Student: The target is a DUF3606 domain-containing protein: MDRETRKHTELIHEGKYAAEVEIEFHYSDESWSPTMSANDAKKLDAVRSALRRNDIPEAAKYARLFELKPISA

The starting nanobody, numbered sequentially along the chain, is: QVQLQESGGGLVQAGGSLRLSCAASGSLSNVVYMGWYRQAPGKLRELVAAIDNDQSPNYADSVKGRFTISRDNAKNTVYLQMNSLKAEDTAVYYCNAIELPNEPSEVYWGQGTQVTVSS

Modelled complex:
């Protein structure tokens, strides 16, 4: 039985911000797809919610944040 | 490193006004977001107001219409004008600043300034 976890970066885009959130997927021989922990699912939801509220400090606790700027002249 | 210097807290009667200031100094190349949180005894810290480089403010519902946040980008200073103060506004007010992109989660906080509203 091979059980492993792998880190993945989930990208969230809300308004003028993008967030990279580190989560773990769990793999096993008995599952056709990896699973995500409840804590990581809550983290993703918290980041989305914080960004929608423009609460950048809250989102930054859980994500690497970027301000998106248009490429324009 | 970013350093934050807060001022303007104190004791004020209900219905009164205070103006808080927070100046950021140090390596300030991309401070994008500055704002204020507050924490009353026995309560969780909550967002009060924040403002970005584009002068777009964000307010907690409990302070809308009474508080005004503003920012001087040239000085990396944020101000919070607090009018019509109520007893429930009593808290320690913390300034914060964020450079983006953050790495690792770099959120800078001030030491806090006490605001006390008496009846």
């Amino acid at each position: 039985m091979d059980r492993e976890t792998r880190k993945h970066t989930e990208l969230i885009h809300e308004g003028k911000y993008a967030a990279e959130v580190e989560i773990e997927f769990h793999y096993s021989d008995e599952s056709w797809s990896p699973t995500m922990s409840a804590n990581d699912a809550k983290k993703l939801d918290a980041v989305r919610s914080a960004l929608r509220r423009n609460d950048i400090p809250e989102a930054a606790k859980y994500a690497r944040l970027f301000e998106l700027k248009p490429i324009s002249a | 490193q970013v350093q934050l210097q807060e001022s303007g807290g104190g004791l004020v009667q209900a219905g009164g006004s205070l103006r808080l200031s927070c100046a950021a100094s140090g390596s300030l190349s991309n401070v994008v977001y500055m704002g204020w949180y507050r924490q009353a005894p026995g309560k969780l810290r909550e967002l009060v107001a924040a403002i970005d480089n584009d002068q777009s403010p964000n307010y907690a519902d409990s302070v809308k219409g009474r508080f005004t946040i503003s920012r001087d980008n040239a000085k990396n200073t944020v101000y919070l004008q607090m009018n019509s103060l109520k007893a429930e506004d009593t808290a320690v007010y913390y300034c914060n600043a964020i450079e983006l992109p953050n790495e690792p989660s770099e959120v800078y906080w001030g030491q806090g300034t006490q605001v006390t509203v008496s009846s």

Tutor: Every structure and binding outcome here is computed, and none has been checked by experiment.

Student: Can I order Pro101 to Ile without worrying about losing binding?

Tutor: No, predicted binding drops. Neither the starting proline in CDR3 nor the isoleucine gives a reliable pose, so contacts can't explain it. The starting sequence remains the baseline.

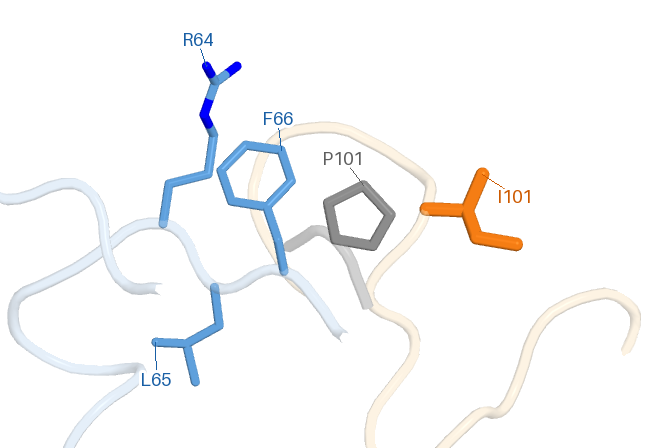
Pro101 to Ile near the target's Arg64, Leu65 and Phe66, with the old side chain gray, the new one orange and target residues blue. Dashes in these pictures mark polar contacts in a single prediction; only those that persist from model to model count as bonds in the text.

Student: Is the variant with Pro101 to Leu, Ser105 to Val and Val107 to Ile a stronger binder?

Tutor: No, it is predicted to be weaker. These swaps make CDR3 greasier, but its placement on the target stays uncertain, and none can be blamed individually.

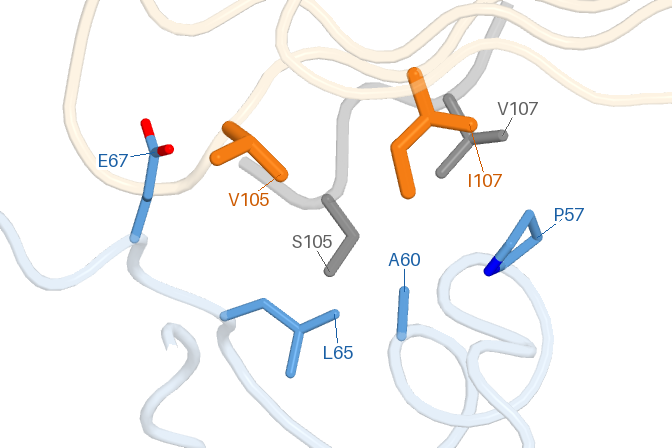
Ser105 to Val and Val107 to Ile, with the old binder overlaid on the new pose, near the target's Pro57, Ala60, Leu65 and Glu67.

Student: If we introduced Tyr33 to Asn, should we expect the binder to improve?

Tutor: Yes, improvement is expected, and a credible pose emerges. Asn33 in CDR1 hydrogen-bonds to the target's Asn54 and rests against its Ile56. A short polar side chain probably fits where the tyrosine ring was too bulky. This becomes the baseline.

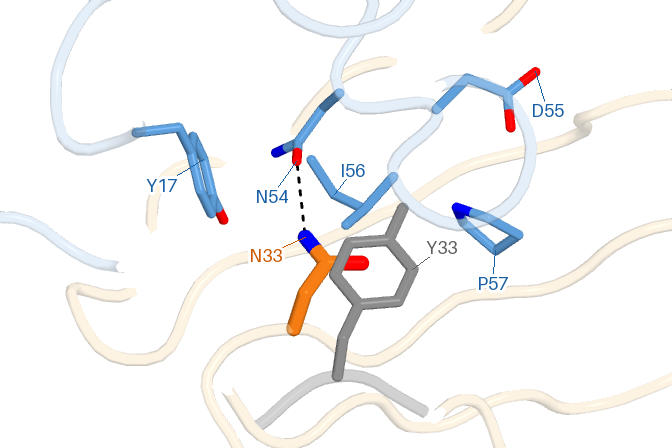
Tyr33 to Asn beside the target's Asn54, Asp55 and Ile56.

Student: Can I order Leu100 to Phe without losing binding?

Tutor: No, predicted binding falls sharply. Leu100 in CDR3 nestles against the target's Tyr17, Leu65, Phe66 and Glu67, a largely hydrophobic patch of strand. With phenylalanine the pose becomes unreliable, perhaps because this version of the binder can't accommodate the ring.

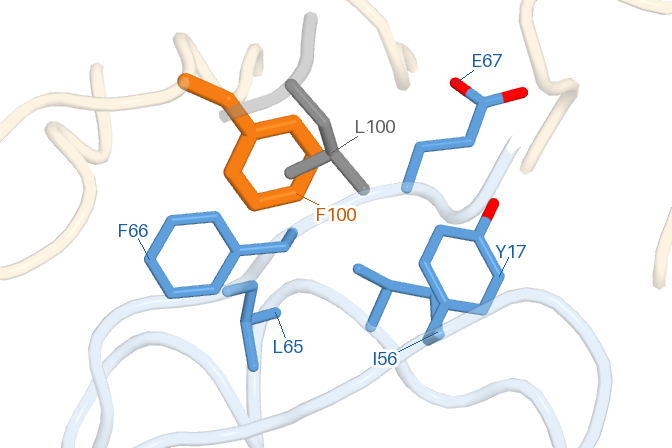
Leu100 to Phe among the target's Tyr17, Ile56, Leu65, Phe66 and Glu67.

Student: Is the Glu103 to Gly variant stronger?

Tutor: No, it is modelled as weaker. Glu103 in CDR3 only grazes the target's Arg64, yet with glycine there is no dependable pose. So faint a contact hardly explains that.

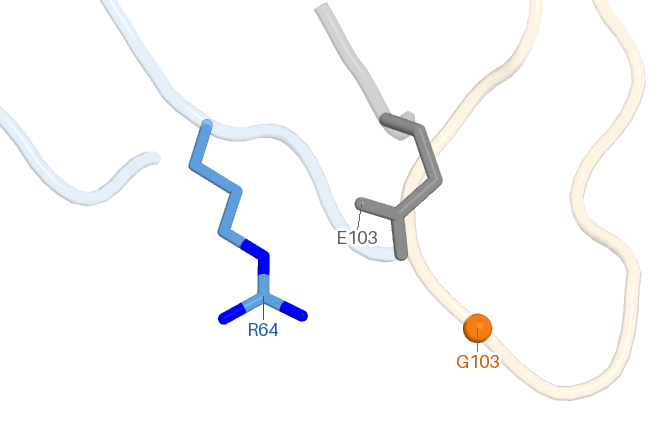
Glu103 to Gly, overlaid on the earlier design's pose, near the target's Arg64.

Student: With Asn96 to Phe and Val107 to Ala, should we expect an improvement?

Tutor: Yes, the prediction improves. In CDR3, Asn96 merely brushes the target's Pro57, whereas Phe96 packs against it, and aromatic rings pair well with proline. Ala107 gives up the valine's contact with that same proline, while the binder's Glu103 gains a salt bridge to the target's Arg64. Neither swap can take sole credit, and both join the baseline.

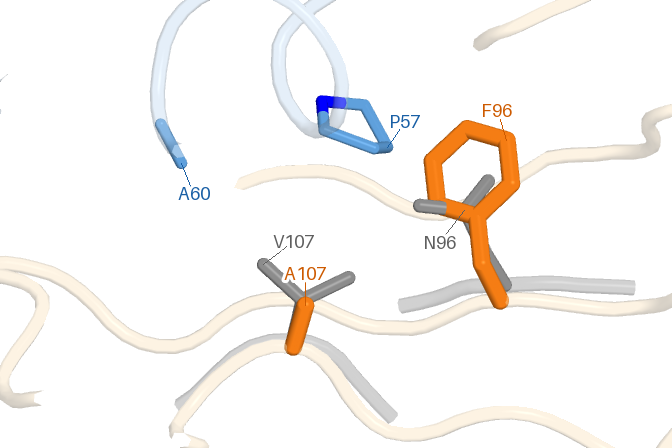
Asn96 to Phe and Val107 to Ala near the target's Pro57 and Ala60.

Student: On this baseline, can I order Leu100 to Phe without losing binding?

Tutor: No, a large loss is predicted again. Leucine still lies against the target's Tyr17 and Leu65 through Glu67, and phenylalanine still leaves the pose unresolved.

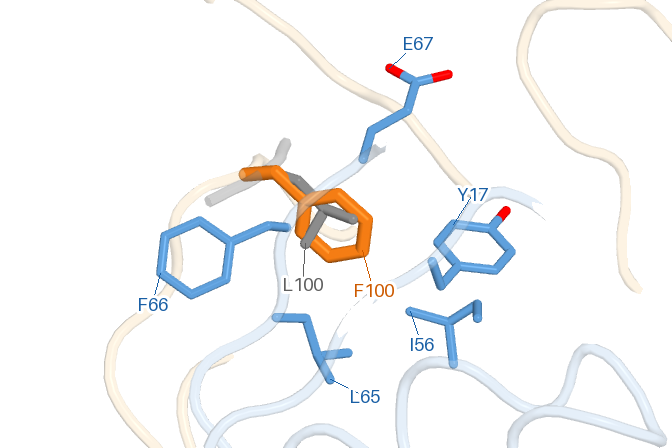
Leu100 to Phe facing the target's Tyr17, Leu65, Phe66 and Glu67.

Student: Is the Leu100 to Thr variant a stronger binder?

Tutor: No, it is predicted to be far weaker, without a trustworthy pose. Threonine is shorter and more polar, so it probably can't cover the patch that leucine does.

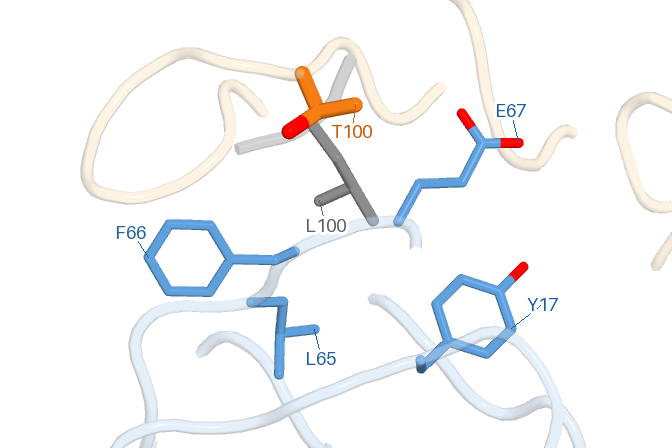
Leu100 to Thr, overlaid on the earlier design's pose, by the target's Tyr17, Leu65, Phe66 and Glu67.

Student: If we introduced Asn58 to Ser together with Leu100 to Phe, should we expect improvement?

Tutor: No, expect a decline, though this design keeps a pose. Ser58 in CDR2 retains the asparagine's packing against the target's Asn54 and adds a hydrogen bond to it. Phe100 covers leucine's patch and also reaches the target's Ile56. The binder's Asp52 gains contact with the target's Lys16, while its Val32 leaves the target's Tyr17. Serine seems to make the ring more tolerable, but the baseline stands.

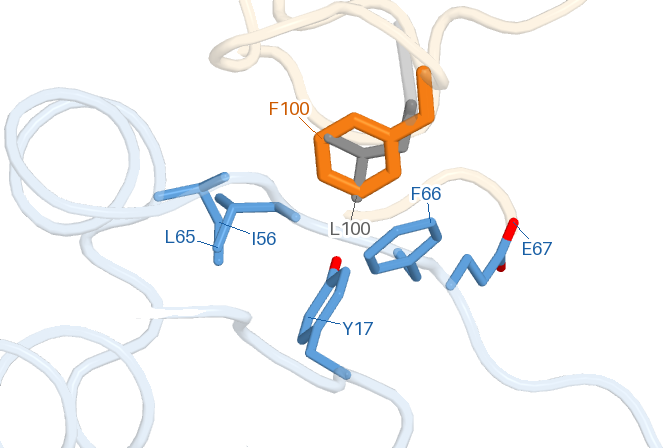
Leu100 to Phe against the target's Tyr17, Ile56, Leu65, Phe66 and Glu67.

Student: Is Asn30 to Lys safe to order?

Tutor: No, binding is expected to drop. Asn30 in CDR1 hydrogen-bonds to the target's Glu67, while lysine finds no lasting partner despite its opposite charge. The binder's Asp52 gains packing with the target's Lys16, but its Asn53 loses a hydrogen bond to that lysine, and its Val32 and Leu100 lose the target's Tyr17 and Glu67, respectively. The short amide may help seat the neighboring loops.

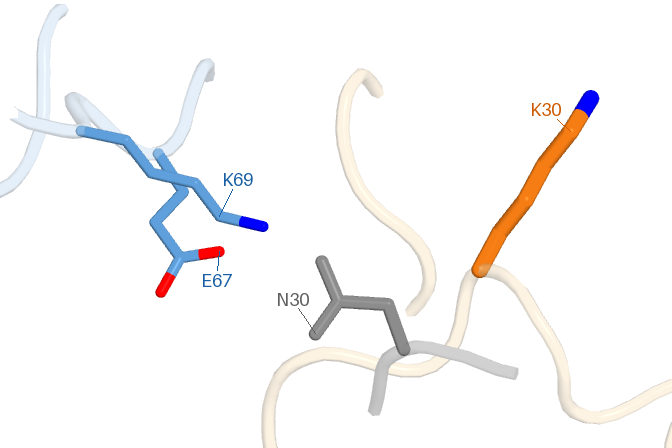
Asn30 to Lys near the target's Glu67 and Lys69.

Student: Does Asp52 to Tyr make a stronger binder?

Tutor: No, a much weaker one in the prediction. Asp52 in CDR2 hydrogen-bonds to the target's Tyr17 and Asn54, and with tyrosine no convincing pose remains. A large neutral ring probably can't reproduce the bonds of a compact carboxylate.

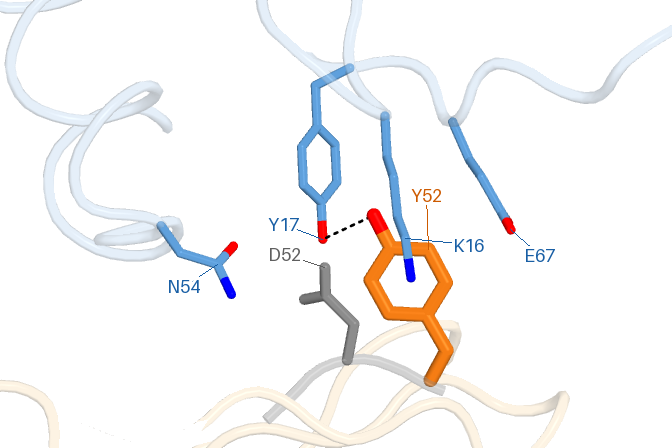
Asp52 to Tyr near the target's Lys16, Tyr17 and Asn54.

Student: Should we expect improvement from Asp54 to Tyr, Asn102 to Tyr and Glu103 to Tyr together?

Tutor: No, expect a steep decline and an uncertain pose. The binder's Asp54 in CDR2 only skims the target's Lys16. In CDR3, however, Asn102 hydrogen-bonds to the target's backbone at Ala63 and Leu65 and leans on Arg64, which is also Glu103's salt-bridge partner. Losing those polar links is a plausible cause, though the swaps can't be separated.

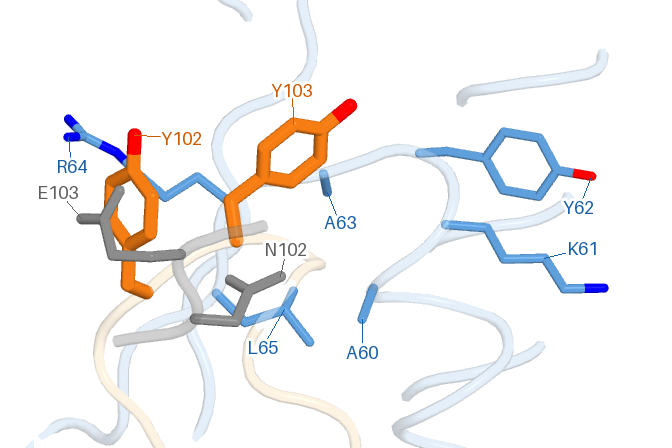
Asn102 to Tyr and Glu103 to Tyr along the target's Ala63, Arg64 and Leu65.

Student: Can I order Asn58 to Ser, Leu100 to Phe and Glu103 to Gly together without losing binding?

Tutor: Yes, predicted binding improves greatly, and all three enter the baseline. Ser58 now only brushes the target's Arg53 and Asn54, and Phe100 occupies leucine's patch. Gly103 gives up the salt bridge to the target's Arg64 and lightly touches its Leu65 and Phe66. The binder's Pro104 now packs against that Phe66, and its Ser105 forms a backbone-to-backbone hydrogen bond with that Leu65, although its Asn53 loses a bond to the target's Glu67.

Gly103 is the only difference from the earlier design with Ser58 and Phe100, so it is decisive in this setting. Its flexibility may let CDR3 settle along the target's strand. Alone on an earlier baseline it hurt, so the benefit depends on the surrounding sequence.

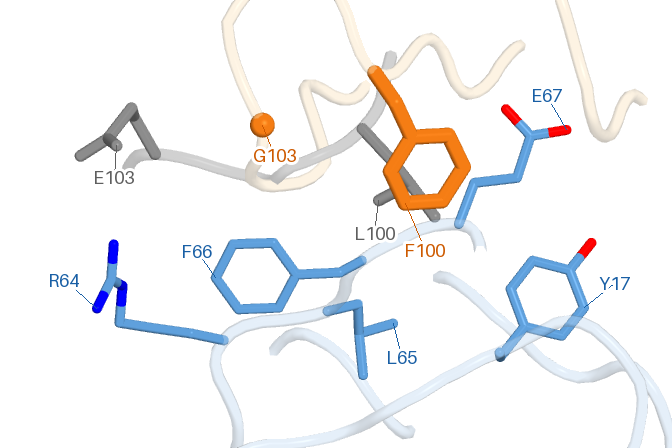
Leu100 to Phe and Glu103 to Gly beside the target's Tyr17 and Arg64 through Glu67.

Student: Is the variant with Ile51 to Leu, Asp52 to Ser and Gly103 to Arg stronger?

Tutor: No, it is computed to be far weaker, with no settled pose. Ile51 in CDR2 has only a glancing contact with the target's Asn54, but Asp52 now forms a salt bridge with the target's Lys16 as well as bonding to Tyr17 and Asn54. Serine removes that charge, while Arg103 replaces the flexible glycine and may bring positive charge near the target's Arg64. Any of the swaps could contribute.

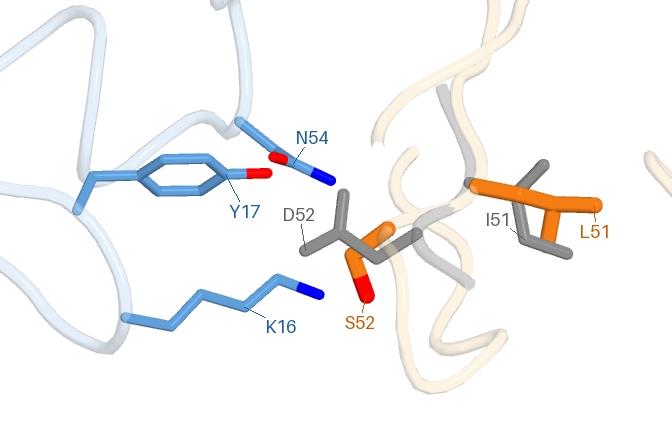
Ile51 to Leu and Asp52 to Ser, overlaid on the earlier design's pose, near the target's Lys16, Tyr17 and Asn54.

Student: If we introduced Ala50 to Asn and Phe100 to Tyr, should we expect improvement?

Tutor: No, expect a large decline, with the pose in doubt. Ala50 in CDR2 just reaches the target's Asn54, and asparagine might crowd that spot. Tyr100 adds a hydroxyl that may sit poorly on the mostly hydrophobic patch under Phe100. Either could be responsible.

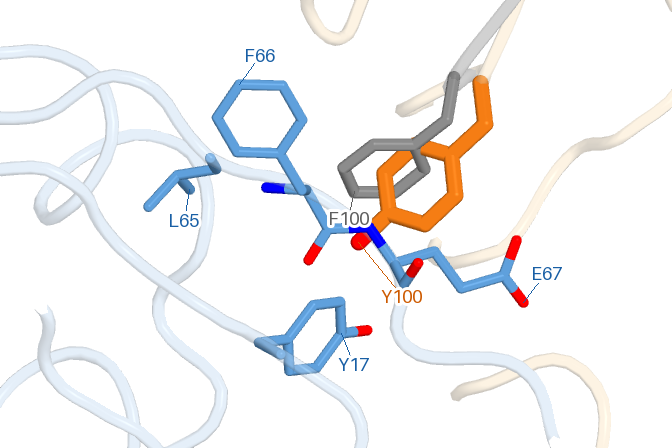
Phe100 to Tyr, overlaid on the earlier design's pose, by the target's Tyr17, Leu65, Phe66 and Glu67.

Student: Can I order Ile98 to Phe without worrying about binding?

Tutor: No, predicted binding drops a long way. Ile98 in CDR3 sits against the target's Ile56. Phenylalanine keeps that contact and extends to the target's Pro57 and Ala60, so the contacts don't explain the loss. Touching more of the target is no guarantee of a better fit.

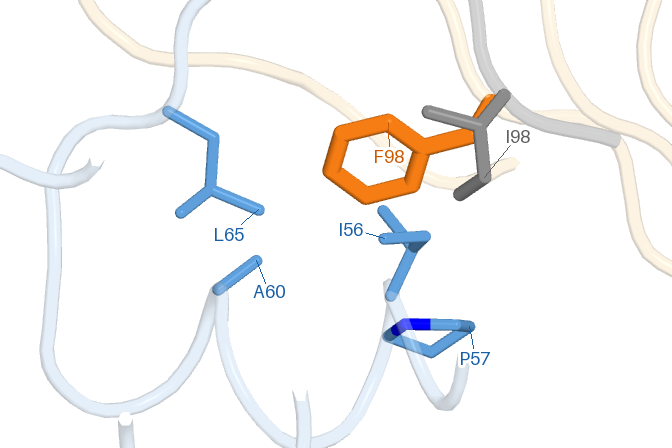
Ile98 to Phe near the target's Ile56, Pro57, Ala60 and Leu65.

Student: Which design is best overall?

Tutor: The one carrying Tyr33 to Asn, Asn58 to Ser, Asn96 to Phe, Leu100 to Phe, Glu103 to Gly and Val107 to Ala. It is predicted to bind far better than the start, though confidence in its interface is only moderate.

Its sequence is: QVQLQESGGGLVQAGGSLRLSCAASGSLSNVVNMGWYRQAPGKLRELVAAIDNDQSPSYADSVKGRFTISRDNAKNTVYLQMNSLKAEDTAVYYCFAIEFPNGPSEAYWGQGTQVTVSS

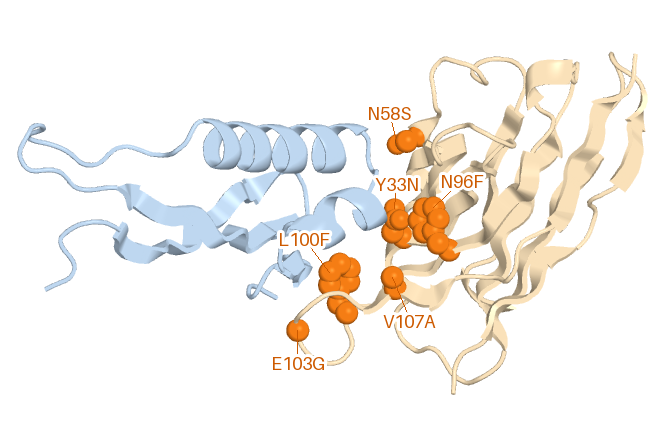
The final complex, with the target pale blue, the binder pale orange and side chains that differ from the start as orange spheres.

Student: So what does this target want from a binder?

Tutor: The predictions favor hydrophobic cover in two places. On the target's strands, the binder's Phe100 covers Tyr17, Leu65, Phe66 and Glu67, helped by its Val32 and Pro104 and a backbone bond from its Ser105. Phenylalanine pays off there only alongside Ser58 and Gly103. Around the target's Asp55, Ile56 and Pro57, the binder supplies Ile98 and Phe96, with Tyr37, Leu47 and Trp109 from the framework.

They also favor compact polar side chains: the binder's Asn33 for the target's Asn54, its Asp52 for Lys16, Tyr17 and Asn54, and its Asn53 for Lys16. They disfavor tyrosine at binder positions 33 and 52, lysine at 30, phenylalanine at 98 and threonine at 100. Judge each swap in context, since ones that lower predicted binding alone can raise it together.